Tuning a minibinder against a PTS EIIB type-3 domain

The target is a PTS EIIB type-3 domain-containing protein from unclassified Chloroflexota.

Target sequence: MGASADSSAALRVIMVCAGGMSSSLVEGHIRQAAEAVGLALDLRSMSVFELERIDFGLAPAVDVILVAPQVRFLRRSVERRTAPAGIAVLSIEPMDFGMADGEAILHKLLTATGRAPAARA

Starting binder, 92 residues: NKKKLSIKNKEEALEKLRKYYKKNIDEINEEDDEDEDDEEILEKLKEKYGVDDDLSIIDQVLLAIFKMSKKDFKKHPKLVKQFIKIMKKFLQ

Predicted starting complex, target first:
């Protein structure tokens, strides 16, 4: 029963997007990919309007912000806002978003945060 | 001296987008495949027009829209489409 390491805590991720059916599908596929590899994932999607209401200086309980292609043009602005809190900001590739490739997006998350997926038998 | 965005200037920025949206509605619904870096274009426009990074992200975009010339809009149609997409609930 090992649950004492920080890597066993949920990876806390915000996906900044424009919303709509495509964003909901991508979100679900990332969650499914995380479940498949045993990663505890706390994933929330929100708009730029919602994101900028968060006070990252007071409660920086976010590990990664994923920037969807529809709002990719704002990536540097998001990064500047969140840099004081040390939050990683990653862009989702347009192909991965368009195909709703949750496994590819999760792989990018794991690579950036240094978490390894569970080994397959 | 700061580049602040008044409520009136926010409304003017949104009206610029509404006019563009009405004139270009078919193009906005099409997929964009221009080989442009919209992120870098926005950063250059912000530098050109003195858009303060201390403003909220949305206010930075609105101030950029407010300051952009007609020529800027014509040069960067993909970026303008992205502005419309994120501001869509206000363009109603």
């Amino acid at each position: 029963m090992g649950a004492s390491a920080d890597s066993s805590a949920a990876l806390r991720v915000i996906m900044v997007c424009a919303g709509g059916m495509s964003s909901s599908l991508v979100e679900g596929h990332i969650r499914q990919a995380a479940e498949a590899v045993g990663l505890a994932l706390d994933l929330r999607s929100m708009s730029v309007f919602e994101l900028e209401r968060i006070d990252f200086g007071l409660a920086p309980a976010v590990d990664v912000i994923l920037v969807a292609p529809q709002v990719r043009f704002l990536r540097r602005s998001v990064e500047r806002r969140t840099a004081p809190a040390g939050i990683a900001v990653l862009s989702i590739e347009p192909m991965d978003f368009g195909m709703a490739d949750g496994e590819a997006i999760l792989h990018k998350l794991l690579t950036a945060t240094g978490r390894a997926p569970a080994a397959r038998a | 001296n700061k580049k602040k965005l008044s409520i009136k200037n926010k409304e003017e920025a949104l009206e610029k987008l509404r006019k563009y949206y009405k004139k270009n509605i078919d193009e906005i619904n099409e997929e964009d495949d221009e080989d442009e870096d919209d992120e870098e274009i926005l950063e250059k426009l912000k530098e050109k027009y003195g858009v303060d990074d201390d403003l909220s992200i949305i206010d930075q975009v609105l101030l950029a829209i407010f300051k952009m010339s007609k020529k800027d809009f014509k040069k960067h149609p993909k970026l303008v489409k992205q502005f419309i997409k994120i501001m869509k609930k206000f363009l109603q």

All structures and binding effects here are model predictions, and experiments might show something different.

Is the binder worse after Lys46Glu, Ile58Ala and Gln82Lys? In the starting binder, Lys46 hydrogen-bonds to target Ser77, Ile58 rests against target Val48, Phe49 and Glu52, and Gln82 touches target Phe73. Yes, it is predicted to bind far worse, so the start remains the working design, the one on which new swaps are made. The variant has no reliable placement on the target. Alanine may leave a hollow where isoleucine sits, though any of the swaps could be responsible.

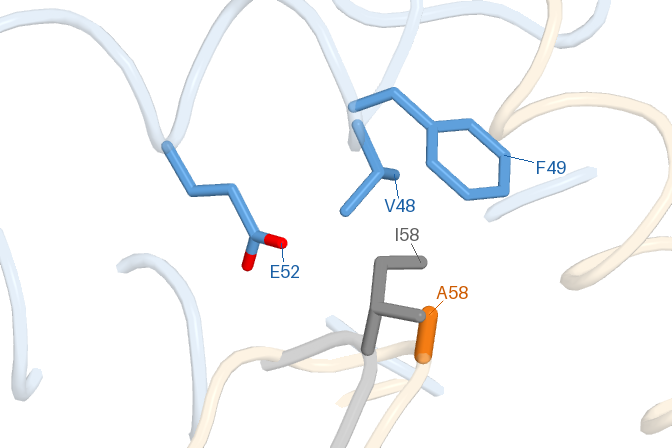
Ile58Ala is overlaid on the earlier pose beside target Val48, Phe49 and Glu52, with the old side chain gray, the new one orange and target residues blue. The close-ups each come from a single predicted structure, whose polar contacts are dashed; some don't hold up in repeat predictions, and the text doesn't count them.

Do Glu43His, Lys46Trp and Gln82Phe sacrifice modelled binding strength? Binder Glu43, in the second helix, lies against target Arg76 and forms a salt bridge with target Arg80, while Lys46 and Gln82 meet target Ser77 and Phe73, respectively. Yes, a great deal of predicted strength is lost. No trustworthy pose emerges, but plausible causes are the missing negative charge beside the arginines and crowding by the new rings.

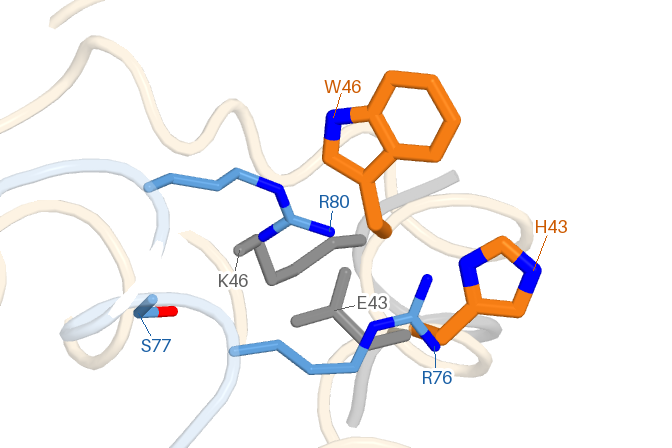
Glu43His and Lys46Trp are overlaid on the earlier pose near target Arg76, Ser77 and Arg80.

Briefly, what do Asp38Gly, Asp53Phe and Ile65Val do to binding? Binder Asp38 grazes target Phe73, the loop residue Asp53 makes a salt bridge with target Arg80, and Ile65 has no lasting target contact. They badly impair predicted binding. The pose becomes too uncertain to read. Glycine is flexible and may loosen the second helix, while phenylalanine may be an awkward fit in the loop.

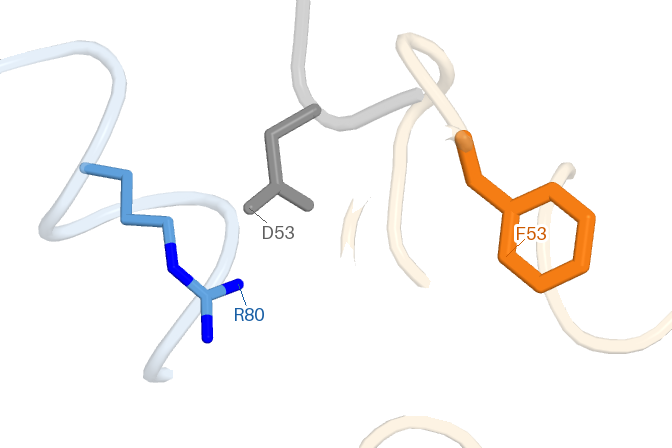
Asp53Phe is overlaid on the earlier pose next to target Arg80.

Are Lys2Ile, Asp38Ser and Asp53Asn likely to make the binder stickier? Binder Lys2 has no stable contact with the target, Asp38 brushes target Phe73, and Asp53 pairs with target Arg80. Yes, the variant is predicted to be stickier, and it becomes the working design with all three swaps. Ile2 gains no contact, Ser38 still only brushes the ring, and Asn53 leans on the arginine without a salt bridge. That bridge therefore seems dispensable, but the contacts do not explain the gain.

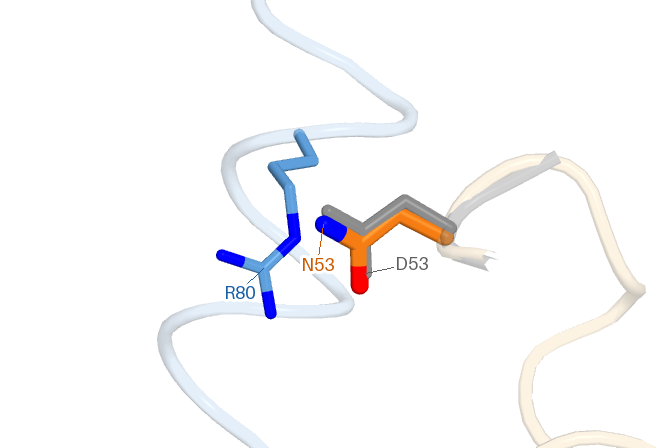
Asp53Asn is shown beside target Arg80.

Is a variant with Glu40Asp, Leu42Phe and Gln82Leu predicted to bind more tightly than this working design? Binder Glu40 forms a salt bridge with target Arg76, while Leu42 in the second helix and Gln82 in the fifth both touch target Phe73. No, modelled binding is weaker, and the swaps are dropped. The binder shifts, and none of the new side chains holds a steady contact. Aspartate may be too short to reach the arginine, but the movement makes it hard to judge any swap alone.

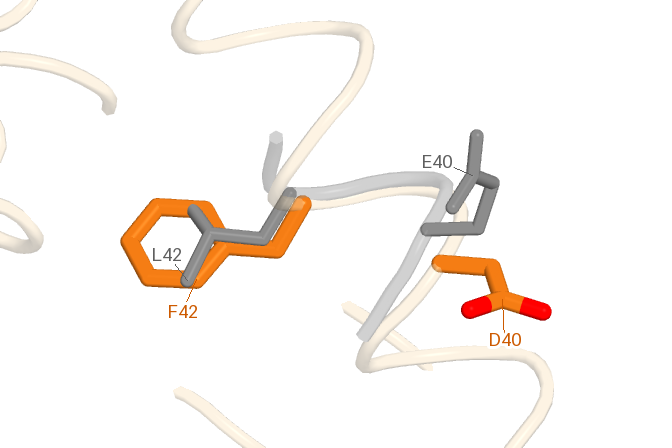
Leu42Phe and Glu40Asp are shown with the old binder overlaid on the new pose and no target residue near enough to draw.

Do Glu43Asp, Lys46Glu and Leu79Ile impair computed binding? Binder Glu43 reaches target Arg76 and Arg80, Lys46 bonds to target Ser77, and Leu79 lies against target Phe73. Yes, predicted binding is severely impaired, and no dependable pose remains. Lys46 sits near the like charge of target Arg80, so reversing its charge looks attractive on paper. Any such benefit may be outweighed by aspartate's shorter reach or isoleucine's different shape.

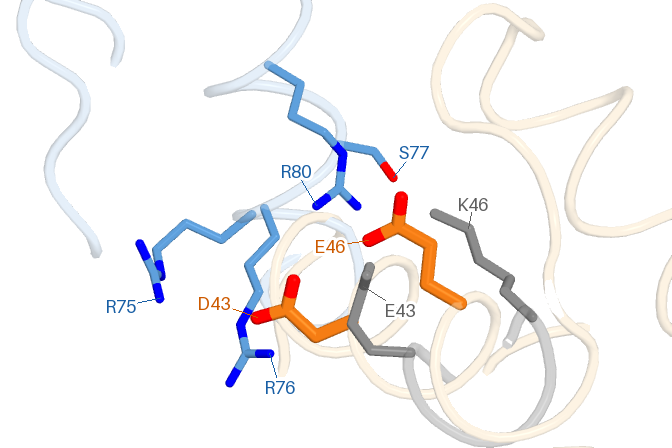
Lys46Glu and Glu43Asp are overlaid on the earlier pose with target Arg75, Arg76, Ser77 and Arg80.

Is the binder worse after Glu39Lys, Glu43Ser and Val61Ala? Binder Glu39 forms salt bridges with target Arg75 and Arg76, Glu43 forms one with target Arg80, and Val61 lightly touches target Leu74. Yes, it is expected to bind far worse, and it cannot be placed with confidence. A likely reason is that two acids facing a cluster of arginines are gone, one replaced by a repelling positive charge.

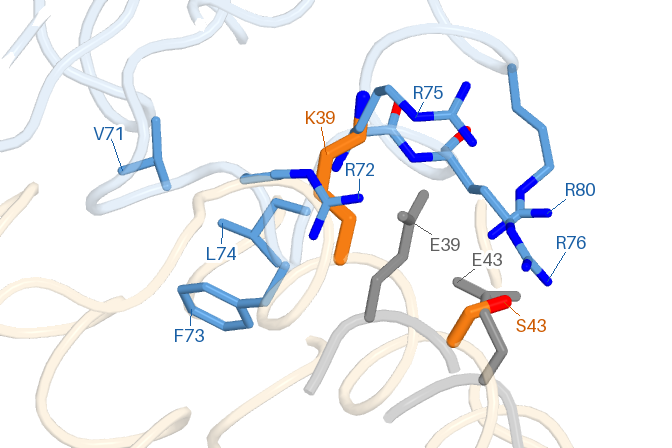
Glu39Lys and Glu43Ser are overlaid on the earlier pose among target residues including Phe73, Arg75, Arg76 and Arg80.

Do Asp35Tyr, Leu42Phe and Ile86Leu sacrifice predicted binding strength? Binder Asp35 sits in a loop with no steady target contact, while Leu42 and Ile86 both rest on target Phe73. No, computed strength improves, and all three swaps join the working design. Tyr35 reaches target Pro94, Phe42 covers target Phe73 and Leu74, and Leu86 settles against target Val48 and Phe49. Binder Val61 also gains contact with target Phe73. Broader hydrophobic contact probably helps, though no single swap can take the credit. Leu42Phe also appears in an earlier, losing variant, so the accompanying swaps matter.

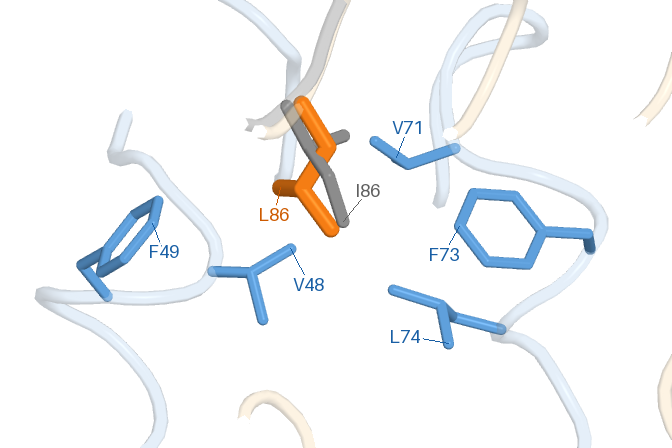
Ile86Leu is shown with target Val48, Phe49, Val71, Phe73 and Leu74.

In short, how do Phe42Leu, Lys46Ala and Ile57Pro affect binding? Binder Phe42 covers target Phe73 and Leu74, and Lys46 bonds to target Ser77. Ile57, in the third helix, nestles among target Val48, Leu74, Ser77 and Val78, with a backbone hydrogen bond to target Glu52. The swaps greatly impair modelled binding. Leu42 gives up target Leu74, Ala46 loses its contact, and Pro57 loses both target Val48 and the backbone bond. Proline has no amide hydrogen to donate, which may explain that last loss. New contacts elsewhere, including a bond from binder Ser56 to target Glu52, apparently fail to compensate.

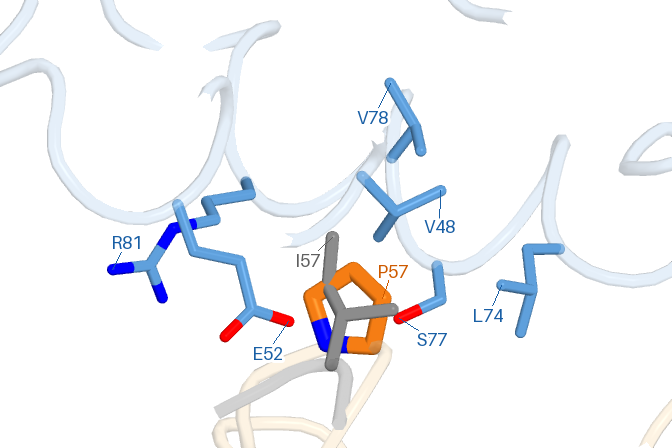
Ile57Pro is shown with target Val48, Glu52, Leu74, Ser77, Val78 and Arg81.

Are Ser38Glu, Lys46Leu and Asn53Lys likely to make the binder stickier? Binder Ser38 skims target Arg72 and Phe73, Lys46 bonds to target Ser77, and Asn53 leans on target Arg80. No, predicted binding is about the same, and the working design stays. Glu38 now rests on target Phe73, Leu46 loses the hydrogen bond and just grazes target Arg80, and Lys53 brings a positive charge against that arginine. Either these positions are fairly tolerant or the gains and losses cancel.

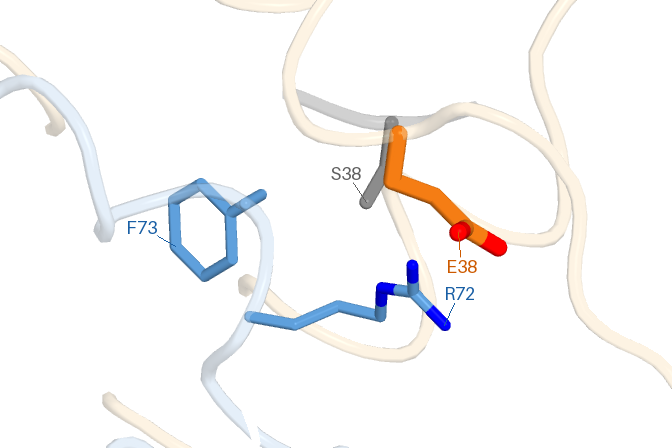
Ser38Glu is shown beside target Arg72 and Phe73.

Is the binder expected to hold on more tightly with Ser38Asp, Asn53Arg and Ile58Val? Binder Ser38 skims target Arg72 and Phe73, Asn53 touches target Arg80, and Ile58 spans target Val48, Phe49 and Glu52. No, computed binding is weaker. Asp38 and Arg53 make similar contacts to before, but Val58 no longer reaches target Val48. Binder Glu43 also loses its salt bridge with target Arg80, and binder Gln60 its hydrogen bond to target Ser77. The thinner packing and broken polar links may both contribute.

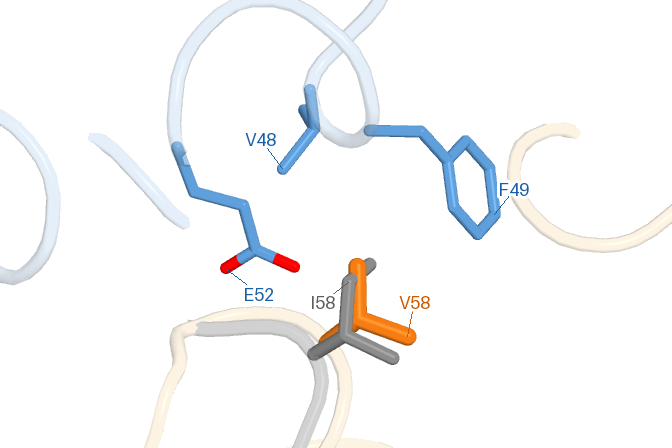
Ile58Val is shown with target Val48, Phe49 and Glu52.

Do Phe42Asn, Val61Ile and Leu86Ile impair modelled binding? Binder Phe42 and Val61 both press against target Phe73 and Leu74, and Leu86 against target Val48 and Phe49. Yes, predicted binding falls sharply. Ile61 keeps its partners and Ile86 adds target Val71 and Phe73, but Asn42 loses target Leu74 and binder Ile57 loses target Val78. Putting a small polar group in place of a ring on this oily surface is a likely cost, and touching more residues elsewhere need not mean a better fit.

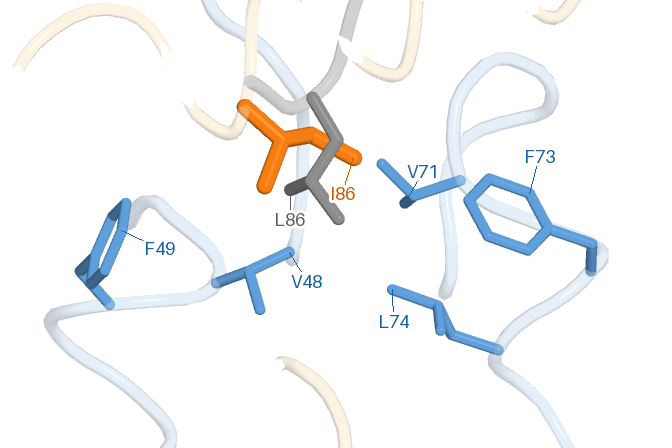
Leu86Ile is shown with target Val48, Phe49, Val71, Phe73 and Leu74.

Is the binder worse after Glu43Gln, Ile58Phe and Gln82Glu? Binder Glu43 pairs with target Arg80, Ile58 spans target Val48, Phe49 and Glu52, and Gln82 touches target Phe73. Yes, it is predicted to bind worse. Glu82 keeps its contact, but neutral Gln43 loses the salt bridge, and Phe58 packs only against target Phe49, though its backbone bond survives. Binder Ile57, Gln60 and Val61 each lose a contact too, suggesting that the bulky ring unseats the third helix.

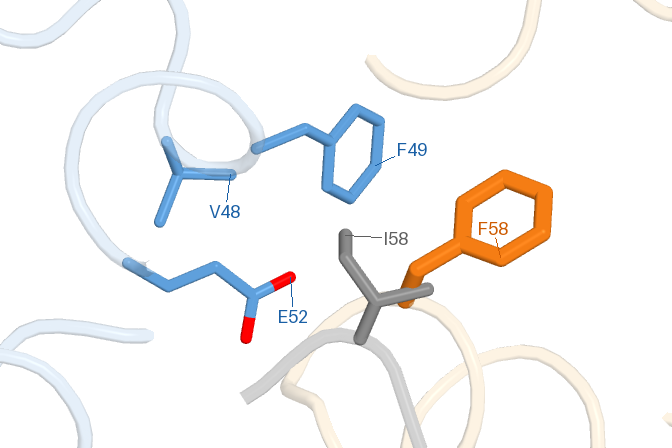
Ile58Phe is shown with target Val48, Phe49 and Glu52.

Do Ile57Val, Gln82Asp and Leu86Phe sacrifice predicted binding strength? Binder Ile57 sits among target Val48, Leu74, Ser77 and Val78, Gln82 on target Phe73, and Leu86 on target Val48 and Phe49. Yes, modelled strength drops. Val57 falls short of target Ser77 and Val78, Asp82 keeps its contact, and Phe86 spreads onto target Phe73 and Leu74. Binder Ile58 meanwhile lets go of target Val48 and Glu52. Shrinking one side chain while enlarging another may upset the fit across this patch.

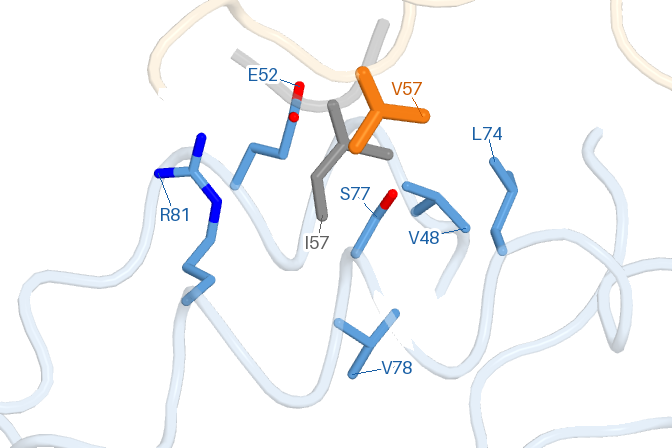
Ile57Val is shown with target Val48, Glu52, Leu74, Ser77, Val78 and Arg81.

Briefly, what do Glu39Asp, Phe42Asn and Lys85Met mean for binding? Binder Glu39 touches target Phe73 and pairs with target Arg75, Phe42 covers target Phe73 and Leu74, and Lys85 lies along target Gln70. They heavily impair predicted binding. Asp39 pairs with both target Arg75 and Arg76, Met85 keeps its partner, and Asn42 hydrogen-bonds to the backbone of target Phe73 but misses Leu74. Both variants carrying Asn42 fare very poorly, which suggests that the ring's hydrophobic cover is hard to replace.

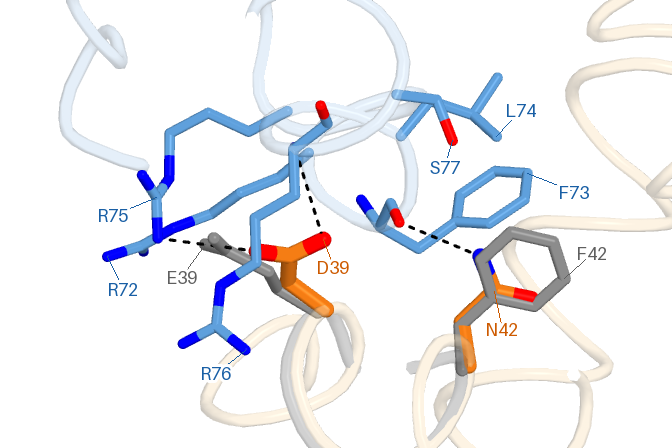
Glu39Asp and Phe42Asn are shown with the target stretch from Arg72 to Ser77.

Are Asn53Arg, Ile57Glu and Phe83Tyr likely to make the binder stickier? Binder Asn53 touches target Arg80, Ile57 fits among target Val48, Leu74, Ser77 and Val78, and Phe83 meets target Phe73. No, it is predicted to be far less sticky, with no reliable pose. Glu57 is a natural suspect, since it would bury a charge among hydrophobic groups and near target Glu52, but the other swaps cannot be cleared.

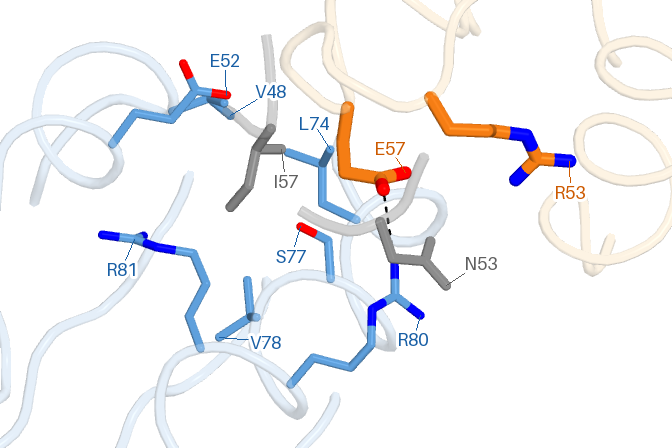
Ile57Glu and Asn53Arg are overlaid on the earlier pose among target residues including Val48, Glu52, Leu74, Val78 and Arg80.

Is a variant with Tyr35Ile, Glu39Leu and Lys46Glu expected to bind more tightly than the working design? Binder Tyr35 rests on target Pro94, Glu39 pairs with target Arg75, and Lys46 bonds to target Ser77. No, computed binding is far weaker. The pose moves, and none of the new residues finds a lasting partner. Binder Phe42 also loses target Leu74, and Glu43 loses target Arg76 and Arg80. The acid at position 39 may help hold the second helix in place, although this variant does not isolate it.

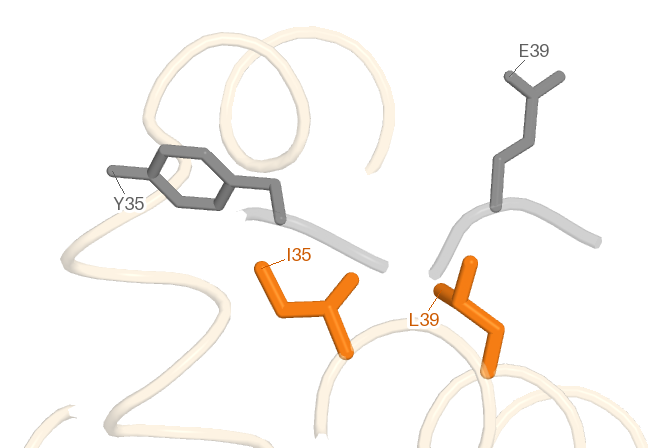
Glu39Leu and Tyr35Ile are shown with the old binder overlaid on the new pose and no target residue near enough to draw.

Do Ile58Leu, Val61Glu and Leu86Ile impair modelled binding? Binder Ile58 and Leu86 share target Val48 and Phe49, and Val61 sits against target Phe73 and Leu74. Yes, binding is expected to suffer greatly, and the pose is too uncertain to interpret. Two swaps only rearrange hydrophobic branches, so the charge at position 61 is the likelier cause, though shape may matter too.

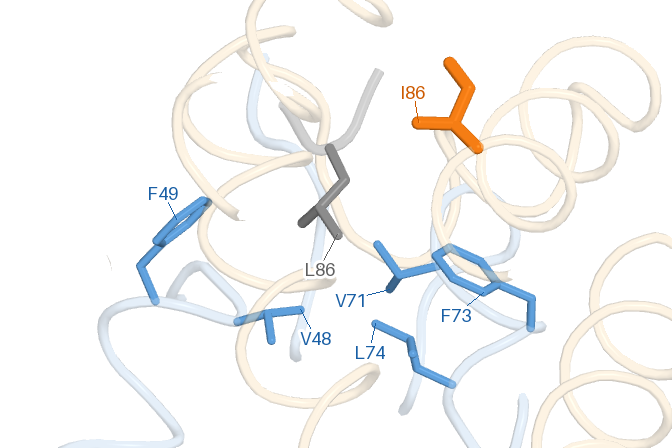
Leu86Ile is overlaid on the earlier pose with target Val48, Phe49, Val71, Phe73 and Leu74.

Is the binder worse after Glu43Lys, Leu86Phe and Met87Arg? Binder Glu43 pairs with target Arg80, Leu86 covers target Val48 and Phe49, and Met87 grazes target Phe49. Yes, it is predicted to bind far worse. Lys43 still touches target Arg76 but has no salt bridge, Phe86 moves to target Ala18 and Val71, and Arg87 holds no contact. Binder Ile58 also loses target Glu52. The reversed charge and disturbed packing probably outweigh new salt bridges from binder Glu40 and Asp54.

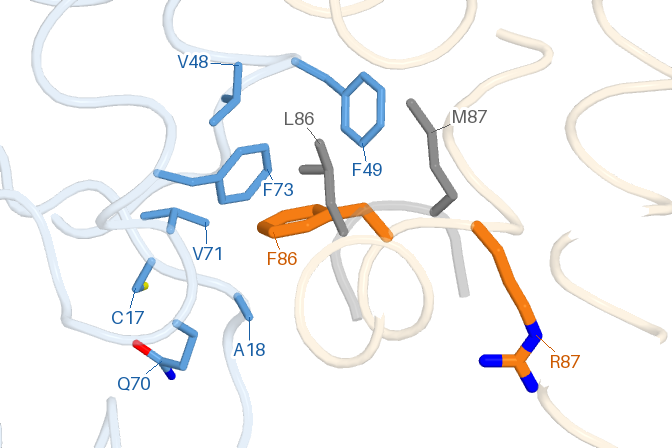
Leu86Phe and Met87Arg are shown among target residues including Ala18, Val48, Phe49, Val71 and Phe73.

The best design overall combines Lys2Ile, Asp38Ser and Asp53Asn with Asp35Tyr, Leu42Phe and Ile86Leu. It is predicted to bind better than the start, and its interface is modelled with confidence.

Final binder: NIKKLSIKNKEEALEKLRKYYKKNIDEINEEDDEYEDSEEIFEKLKEKYGVDNDLSIIDQVLLAIFKMSKKDFKKHPKLVKQFIKLMKKFLQ

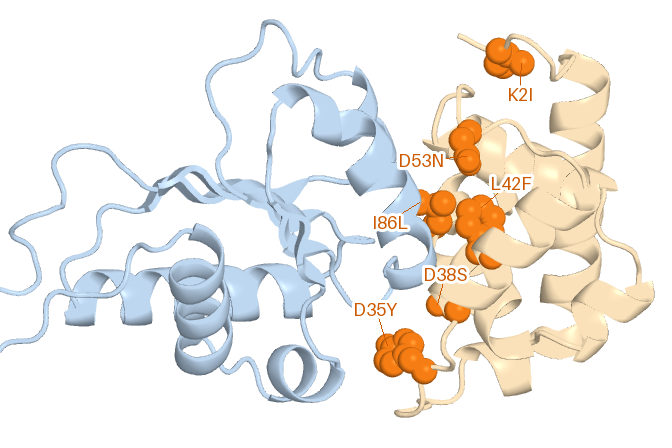
The final complex shows the target in pale blue and the binder in pale orange, with side chains that differ from the start as orange spheres.

The predictions favor a close hydrophobic fit over target Val48, Phe49, Phe73 and Leu74. On the binder, that means an aromatic ring at 42, isoleucines at 57 and 58 with their backbone bonds to target Glu52, valine at 61 and leucine at 86. Binder Leu79, Gln82, Phe83 and Phe90 complete the cover, and Tyr35 extends it to target Pro94. Beside this patch, the predictions favor binder glutamates at 39 and 43, facing target Arg75, Arg76 and Arg80. Binder positions 38, 46 and 53 seem to allow some variety, although every variant with Glu46 fares far worse.

Because the swaps always come in groups, each of these preferences is an inference. Taken together, the predictions argue against removing or reversing the negative charges at 39 and 43, placing a charge at 57 or 61, putting proline at 57 or a small polar residue at 42, and changing the size of the snug side chains at 57, 58 and 86.